Scientist: The target is the YjeF C-terminal domain of Nnr, the bifunctional NAD(P)H-hydrate repair enzyme from Pyrobaculum aerophilum. The binder is a 75-residue minibinder. Here are both chains.

Target: GPGDFAYLNFTRRADSKKGDHGRVLVIGGSLEYSGAPVYVALAALRAGVDLAVIAAPEPAAYAAKAISPDIIAIPLEGPRLSTKHVDKLASLAERFNVVAMGPGLGVEEETQEAVRELFRRLAGKRAMVIDADALKALRGVRASGAVVYTPHAGEFKALTGAEPPQSLSERMAVVREQAAALGGVILLKGRYDVISDGVRVKVNMTGTPAMTVGGTGDVLTGLVAAFLTKTSDPLEAAAVAAFVNGLAGEDAAAELGFHITASDLIERLPRVIRRY

Starting binder: MMERLEVNLSEESIKEDIKFFKKKKRKQMVKALKLVLVLLREYLEEGTDPDGFKVIAIGDDEIGFAFLDVEKKDN

Folding the sequences together gives this model.
């Protein structure tokens, strides 16, 4: 029915209270990649979460603080996420409703092992969004609790071993099968976003080719994380996030033409969300 | 406002639905139904029974919303 879309309830609740509505921890970044976790955190903040905190290796954490005074970043010793950080991060995560993990982490084996260990400790205890390099570490690792995977085509193949088909019907079938196998929600990004919890499939039609620039996936990750703080249905959170992300991109492209950026999307999020 | 239609998965029925919503100037529902038509043709080409699926087209021209909800029926 009409209530299947959490964004209608989210944007119309005037009595929302601070506290339990939006504490998001973003685990991302590395010596080479410092901007991605910032886009995730900023998107979550603009989507209305109460708190977004980045936990990132020192180079990325310090770079994040330099980008905006709105950024809270906790440095992890060294240039990359590794297993030595896992106990600290697992403890830190207890203060947050949702953990988003992956953007900018890199694919060194020590980092991939840290991702796997964090996933095993945290899934089932907090809702999680798994994106980017974290997807590449989790083939064959089953989810528990609310987990949303946000792959593009190449990351889908890395995560599942399956090449995403070109036809819509086959993409829907493969995404449904793989979500069931992983035990989580898969949001496969594309011309049409295909989203499944292993049973239901939703197809999002918002978005524009202009969104093929870097960082728009990080914005989507932040939106999924934000909406996971608002609904108990991770499929609904993913679907609304895909819709909002695509609409922000369409709005930006209508004003700015083909050359939009992730920052352009983030700027528009409050306007897009408030309309609903 | 937002319109929902459980689509009868036949080419004739979907084309009639598209014509109906075009006459009413419901652009987002037309967009959704055109994608359902693509989906139906893919099912038929692949030998997949369309009656095995429940497809809901959703559109709202005020907010630009166009979505498909698809559910495989139990076998």

How does the starting design sit on the target?

Colleague: It uses two surfaces, one on helix 2 and one on strand 3. From helix 2, L35 rests on the target's L168, Y192 and M205, L39 covers the target's S169 and M172, and E42 hydrogen-bonds to the target's S169 and to the backbone of its L168 and S169. Strand 3 runs along a target strand: L68 and V70 pair backbone to backbone with the target's V203 and V201, F67 covers a patch that includes the target's A239 and F243, and D69 forms a salt bridge with the target's K202. One caution covers this pose and everything that follows: these structures and effects are computed by a prediction model, not measured, and real binding may differ.

Scientist: Start in the middle of that strand, with L68E. Should it be considered a gain-of-binding variant?

Colleague: No, it is predicted to lose binding, and by a large margin. L68 lies against the target's V203 and M205 while its backbone pairs with V203. With glutamate there, the model no longer settles on a reliable pose. The likely reason is that a negative charge is a poor partner for those nonpolar side chains. The starting design stays the current lead.

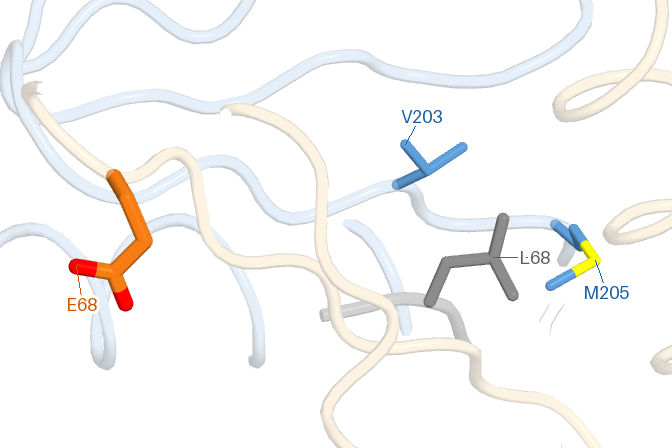
L68E laid onto the earlier design's pose, with the old side chain in gray, the new one in orange and the target's V203 and M205 in blue. Only one of the repeated predictions is pictured each time, with dashes for its possible hydrogen bonds; a bond that most other predictions lack is treated as absent in the text.

Scientist: Next round, on helix 2: E42D keeps the charge. Does it leave the binding affinity of the binder intact?

Colleague: No, the predicted affinity drops, again by a lot. E42 touches the target's S167 and L168 and hydrogen-bonds to S169 and to the backbone of L168 and S169. Aspartate has the same charge on a shorter side chain, so it probably can't reach all of those partners. The model gives no dependable pose to check that against, and the lead is unchanged.

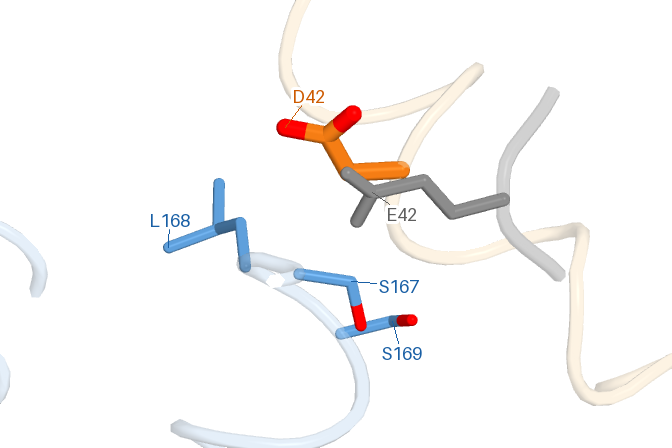
E42D laid onto the earlier design's pose, with the target's S167, L168 and S169.

Scientist: One residue along the helix, then. Does Y43D strengthen or weaken the complex with the target?

Colleague: It weakens it severely, according to the prediction. Y43 lies against the target's S169, and the aspartate variant has no trustworthy placement. The substitution swaps a large aromatic ring for a small, negatively charged group, which plausibly costs contact area. E42 and Y43 both stay as they are.

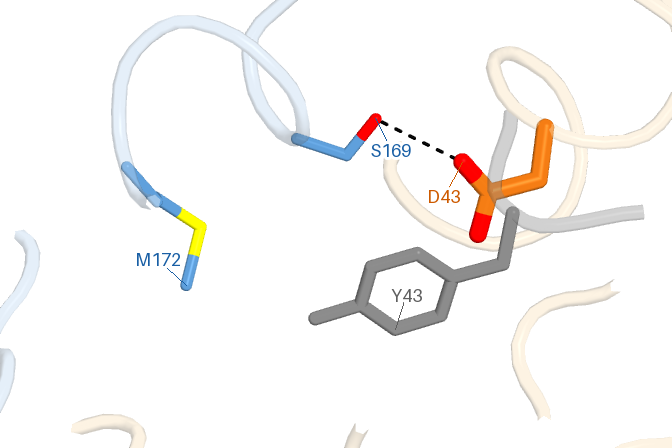
Y43D beside the target's S169 and M172.

Scientist: Now three substitutions together: F53D on strand 2, with F65Y and V70I on strand 3. Quick sanity check: gain, loss, or wash?

Colleague: Loss, and a large one by the model's estimate. F53 has no steady contact with the target. F65 touches the target's F5 and F243, while V70 covers M172 and pairs with the backbone of V201. The predicted pose becomes unreliable, so there are no new contacts to read, and the round can't say which of the three is responsible. None is carried forward.

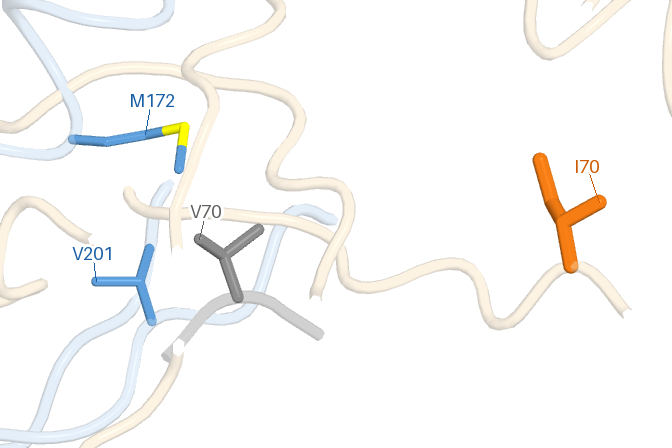
V70I laid onto the earlier design's pose, with the target's M172 and V201.

Scientist: Back to single changes on strand 3. Does F67M favour binding or disfavour it?

Colleague: It favours it, the model predicts, and F67M joins the current lead. F67 spreads over the target's K202, V203, N204, A239 and F243. Methionine keeps K202, N204 and A239 but loses the listed contacts with V203 and F243, so the contact list alone doesn't explain the gain. Perhaps a flexible, nonpolar chain suits this patch better than a rigid ring.

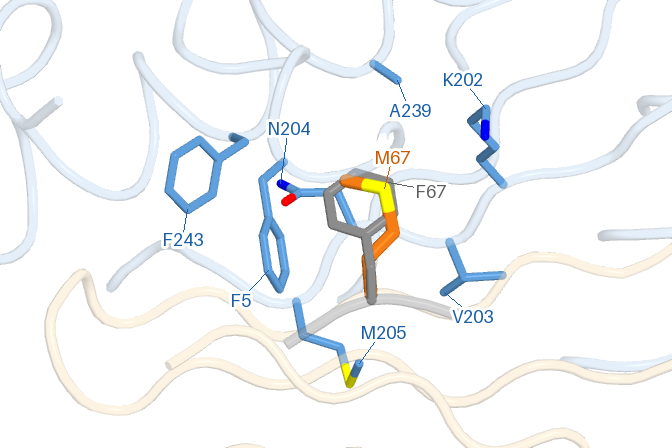
F67M among the target's F5, K202, V203, N204, M205, A239 and F243.

Scientist: With M67 in place, try L68F, which stays nonpolar but gets bigger. Is that variant worth synthesizing if my goal is tighter binding?

Colleague: No, it probably binds worse, though the predicted loss is smaller than for L68E. F68 keeps the backbone pairing with the target's V203 and still touches V203 and M205. It even adds contacts with L168 and M172. Elsewhere, the binder's E46 no longer rests against the target's E170. The larger ring may disturb the fit around it, but that is a guess. L68 stays.

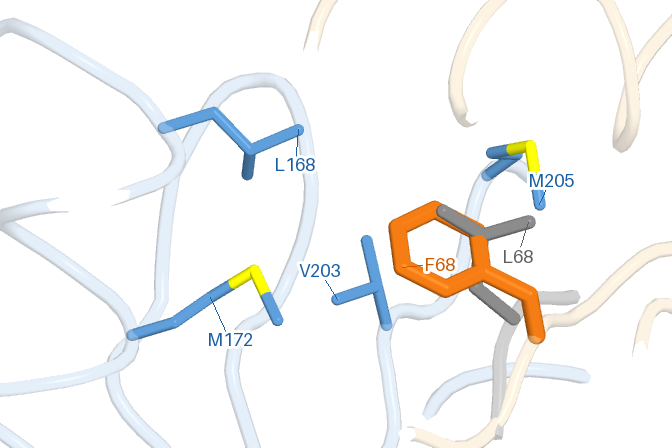
L68F with the target's L168, M172, V203 and M205.

Scientist: The next round combines M2Y near the N-terminus, E42S on helix 2 and K72L at the end of strand 3. Should this combination be considered a gain-of-binding variant?

Colleague: No, it is expected to lose binding, by a wide margin. Two of the sites look busier than before: Y2 hydrogen-bonds to the target's D4 and to the backbone of G3, and L72 lies against R176, where K72 had placed like charges close together. At the third, S42 keeps only a hydrogen bond to S169, losing E42's contacts with S167 and L168 and its hydrogen bonds to the target's backbone. That loss fits the result, but the round doesn't isolate it. All three revert.

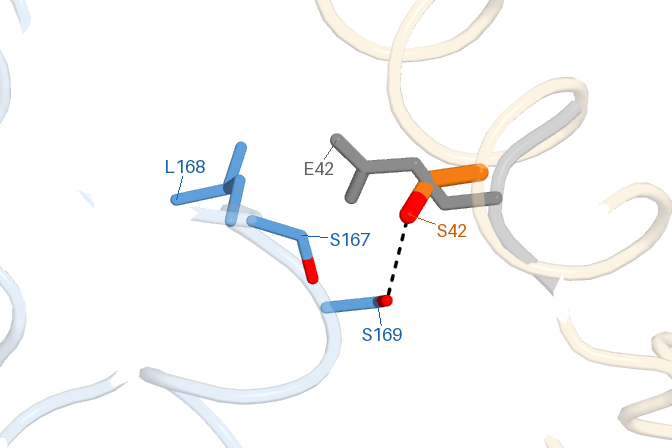
E42S with the target's S167, L168 and S169.

Scientist: V70T, then, a swap of nearly equal size. Does it leave the binding affinity intact?

Colleague: No, the computed affinity drops sharply. V70 covers the target's M172 and pairs through its backbone with V201. Threonine is about as large but brings a hydroxyl group, so added polarity against M172 is the likelier problem. The model can't place this variant with confidence, and V70 remains in the lead.

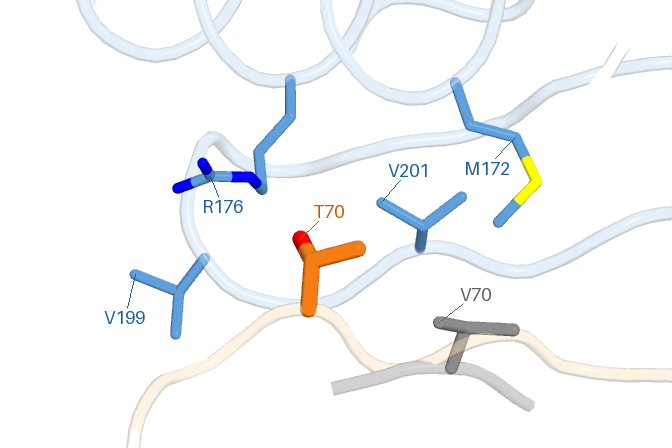
V70T laid onto the earlier design's pose, with the target's M172, R176, V199 and V201.

Scientist: What about the small residue on that strand? Does A66E strengthen or weaken the complex with the target?

Colleague: It weakens it a great deal, in the model's view. A66 is a compact, nonpolar contact for the target's M205. Glutamate puts a longer, negatively charged chain there, and no credible pose results. The charge probably sits badly beside M205. A66 is kept.

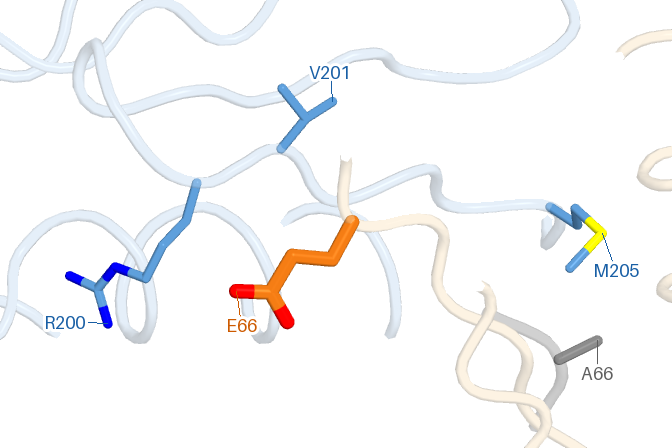
A66E laid onto the earlier design's pose, with the target's R200, V201 and M205.

Scientist: Over to helix 2 again, with L39Q. Gain, loss, or wash?

Colleague: Loss, and the prediction makes it a big one. L39 covers the target's S169 and M172; Q39 holds on to M172 only. K72 does pick up a contact with the target's R176, but that evidently doesn't compensate. A polar amide is likely a weaker match for M172 than leucine's nonpolar chain. L39 stays.

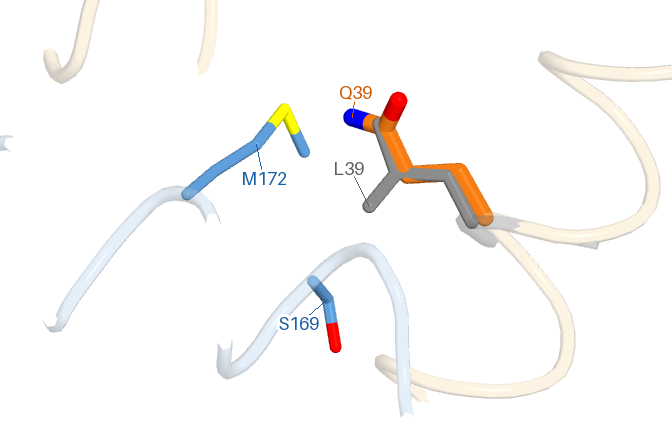
L39Q with the target's S169 and M172.

Scientist: F65 has only been changed as part of a group so far. On its own, does F65L favour binding or disfavour it?

Colleague: It favours it, by prediction, and L65 joins M67 in the current lead. In the lead, F65 touches the target's F243. L65 keeps that contact and adds Y7. Around it, M2 reaches the target's L8, L39 reaches L168 and I63 reaches F243, while L68 gives up its contact with M205. The smaller nonpolar side chain may let its neighbours settle closer.

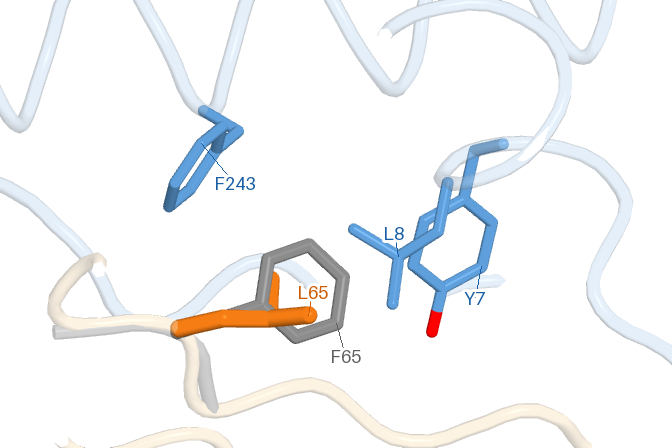
F65L with the target's Y7, L8 and F243.

Scientist: Another three at once, all on strand 3: L65G, L68Y and D69Y. Is that variant worth synthesizing for tighter binding?

Colleague: No, it likely binds worse, though this isn't among the largest predicted losses. G65 has no side chain left to cover the target's F243 and Y7. Y68 gains L168, M172 and M205 and keeps its pairing with V203. Y69 touches R200 and K202 but gives up D69's salt bridge with K202. On helix 2, L39 loses L168, and E46 loses contacts with S167 and E170. The blame can't be divided among the three, and the lead keeps L65, L68 and D69.

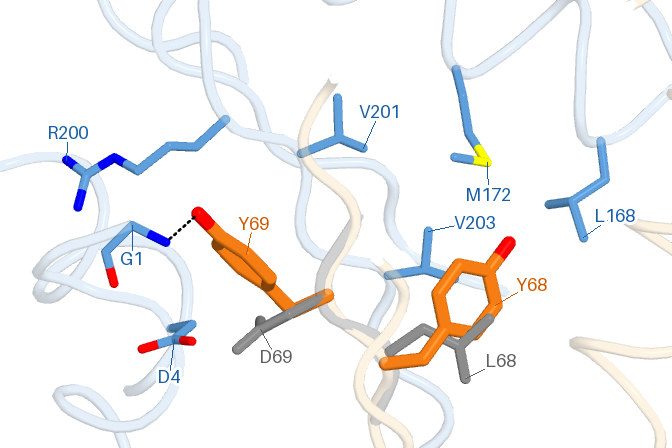
L68Y and D69Y with the target's G1, D4, L168, M172, R200, V201 and V203.

Scientist: Position 66 again, with the opposite charge this time. Should A66R be considered a gain-of-binding variant?

Colleague: No, alone it is predicted to lose binding heavily. A66 now pairs through its backbone with the target's M205 as well as touching its side chain. With arginine there, the model finds no pose it can stand behind, so the contacts can't say why. The lead keeps A66.

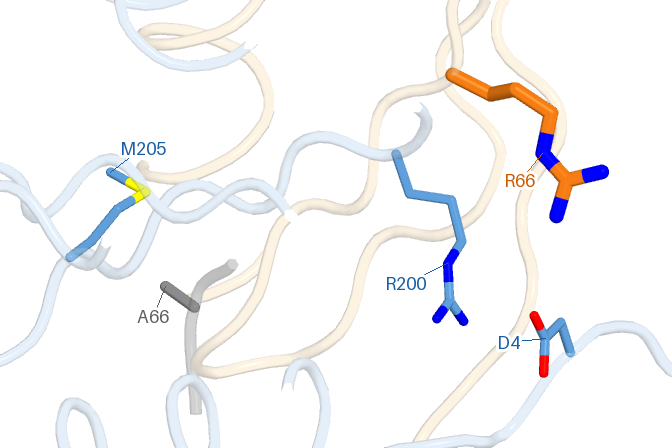
A66R laid onto the earlier design's pose, with the target's D4, R200 and M205.

Scientist: The following round has A66R again, now alongside Y43W on helix 2 and I63T in the loop before strand 3. Does this set leave the affinity intact?

Colleague: No, the affinity is predicted to increase, and all three substitutions enter the current lead. R66 keeps the backbone pairing with the target's M205, adds a side-chain hydrogen bond to M205's backbone, touches T206 and forms a salt bridge with E250. The other two sites thin out: W43 only grazes S169 and M172, and T63 only grazes L247 and Y276. K31 also loses M205, and E46 loses S167. The opposite charges of R66 and E250 plausibly help, but A66R fails alone, so the gain belongs to the set.

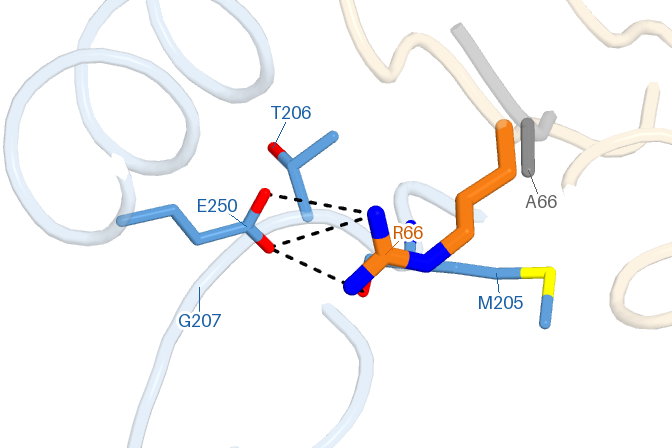
A66R with the target's M205, T206, G207 and E250.

Scientist: So which design comes out on top overall?

Colleague: This last one, carrying Y43W, I63T, F65L, A66R and F67M. It is predicted to be far better than the starting design, with a confident interface.

Best binder: MMERLEVNLSEESIKEDIKFFKKKKRKQMVKALKLVLVLLREWLEEGTDPDGFKVIAIGDDETGLRMLDVEKKDN

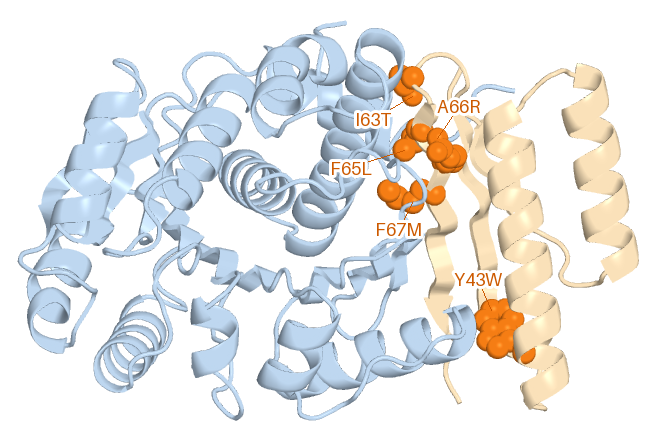
The whole final complex, with the target in pale blue, the binder in pale orange and the side chains that differ from the start as orange spheres.

Scientist: What does this target want from a binder, then?

Colleague: The predictions favor a helix and a strand working together. On the helix, keep leucine at 39, over the target's S169 and M172, and glutamate at 42: aspartate fails there, and serine fails within a group. L35 also holds a nonpolar contact with L168, Y192 and M205, though it is never varied. At 43, avoid aspartate; tryptophan is tolerated in the winning set, but its own effect is unknown.

Scientist: And on the strand?

Colleague: Mostly nonpolar side chains of the right size. Leucine suits 65, facing F243, and methionine suits 67. At 68, leucine beats both glutamate and phenylalanine, so extra contacts don't guarantee a better prediction. Valine suits 70, where threonine fails; isoleucine is only tried in a losing group. D69 is worth keeping for its salt bridge with K202, although its replacement is never tested alone. Position 66 depends on context: glutamate fails, and arginine pays off only with Y43W and I63T, so it is best moved together with them. Above all, avoid placing negative charge against the nonpolar patch around V203 and M205.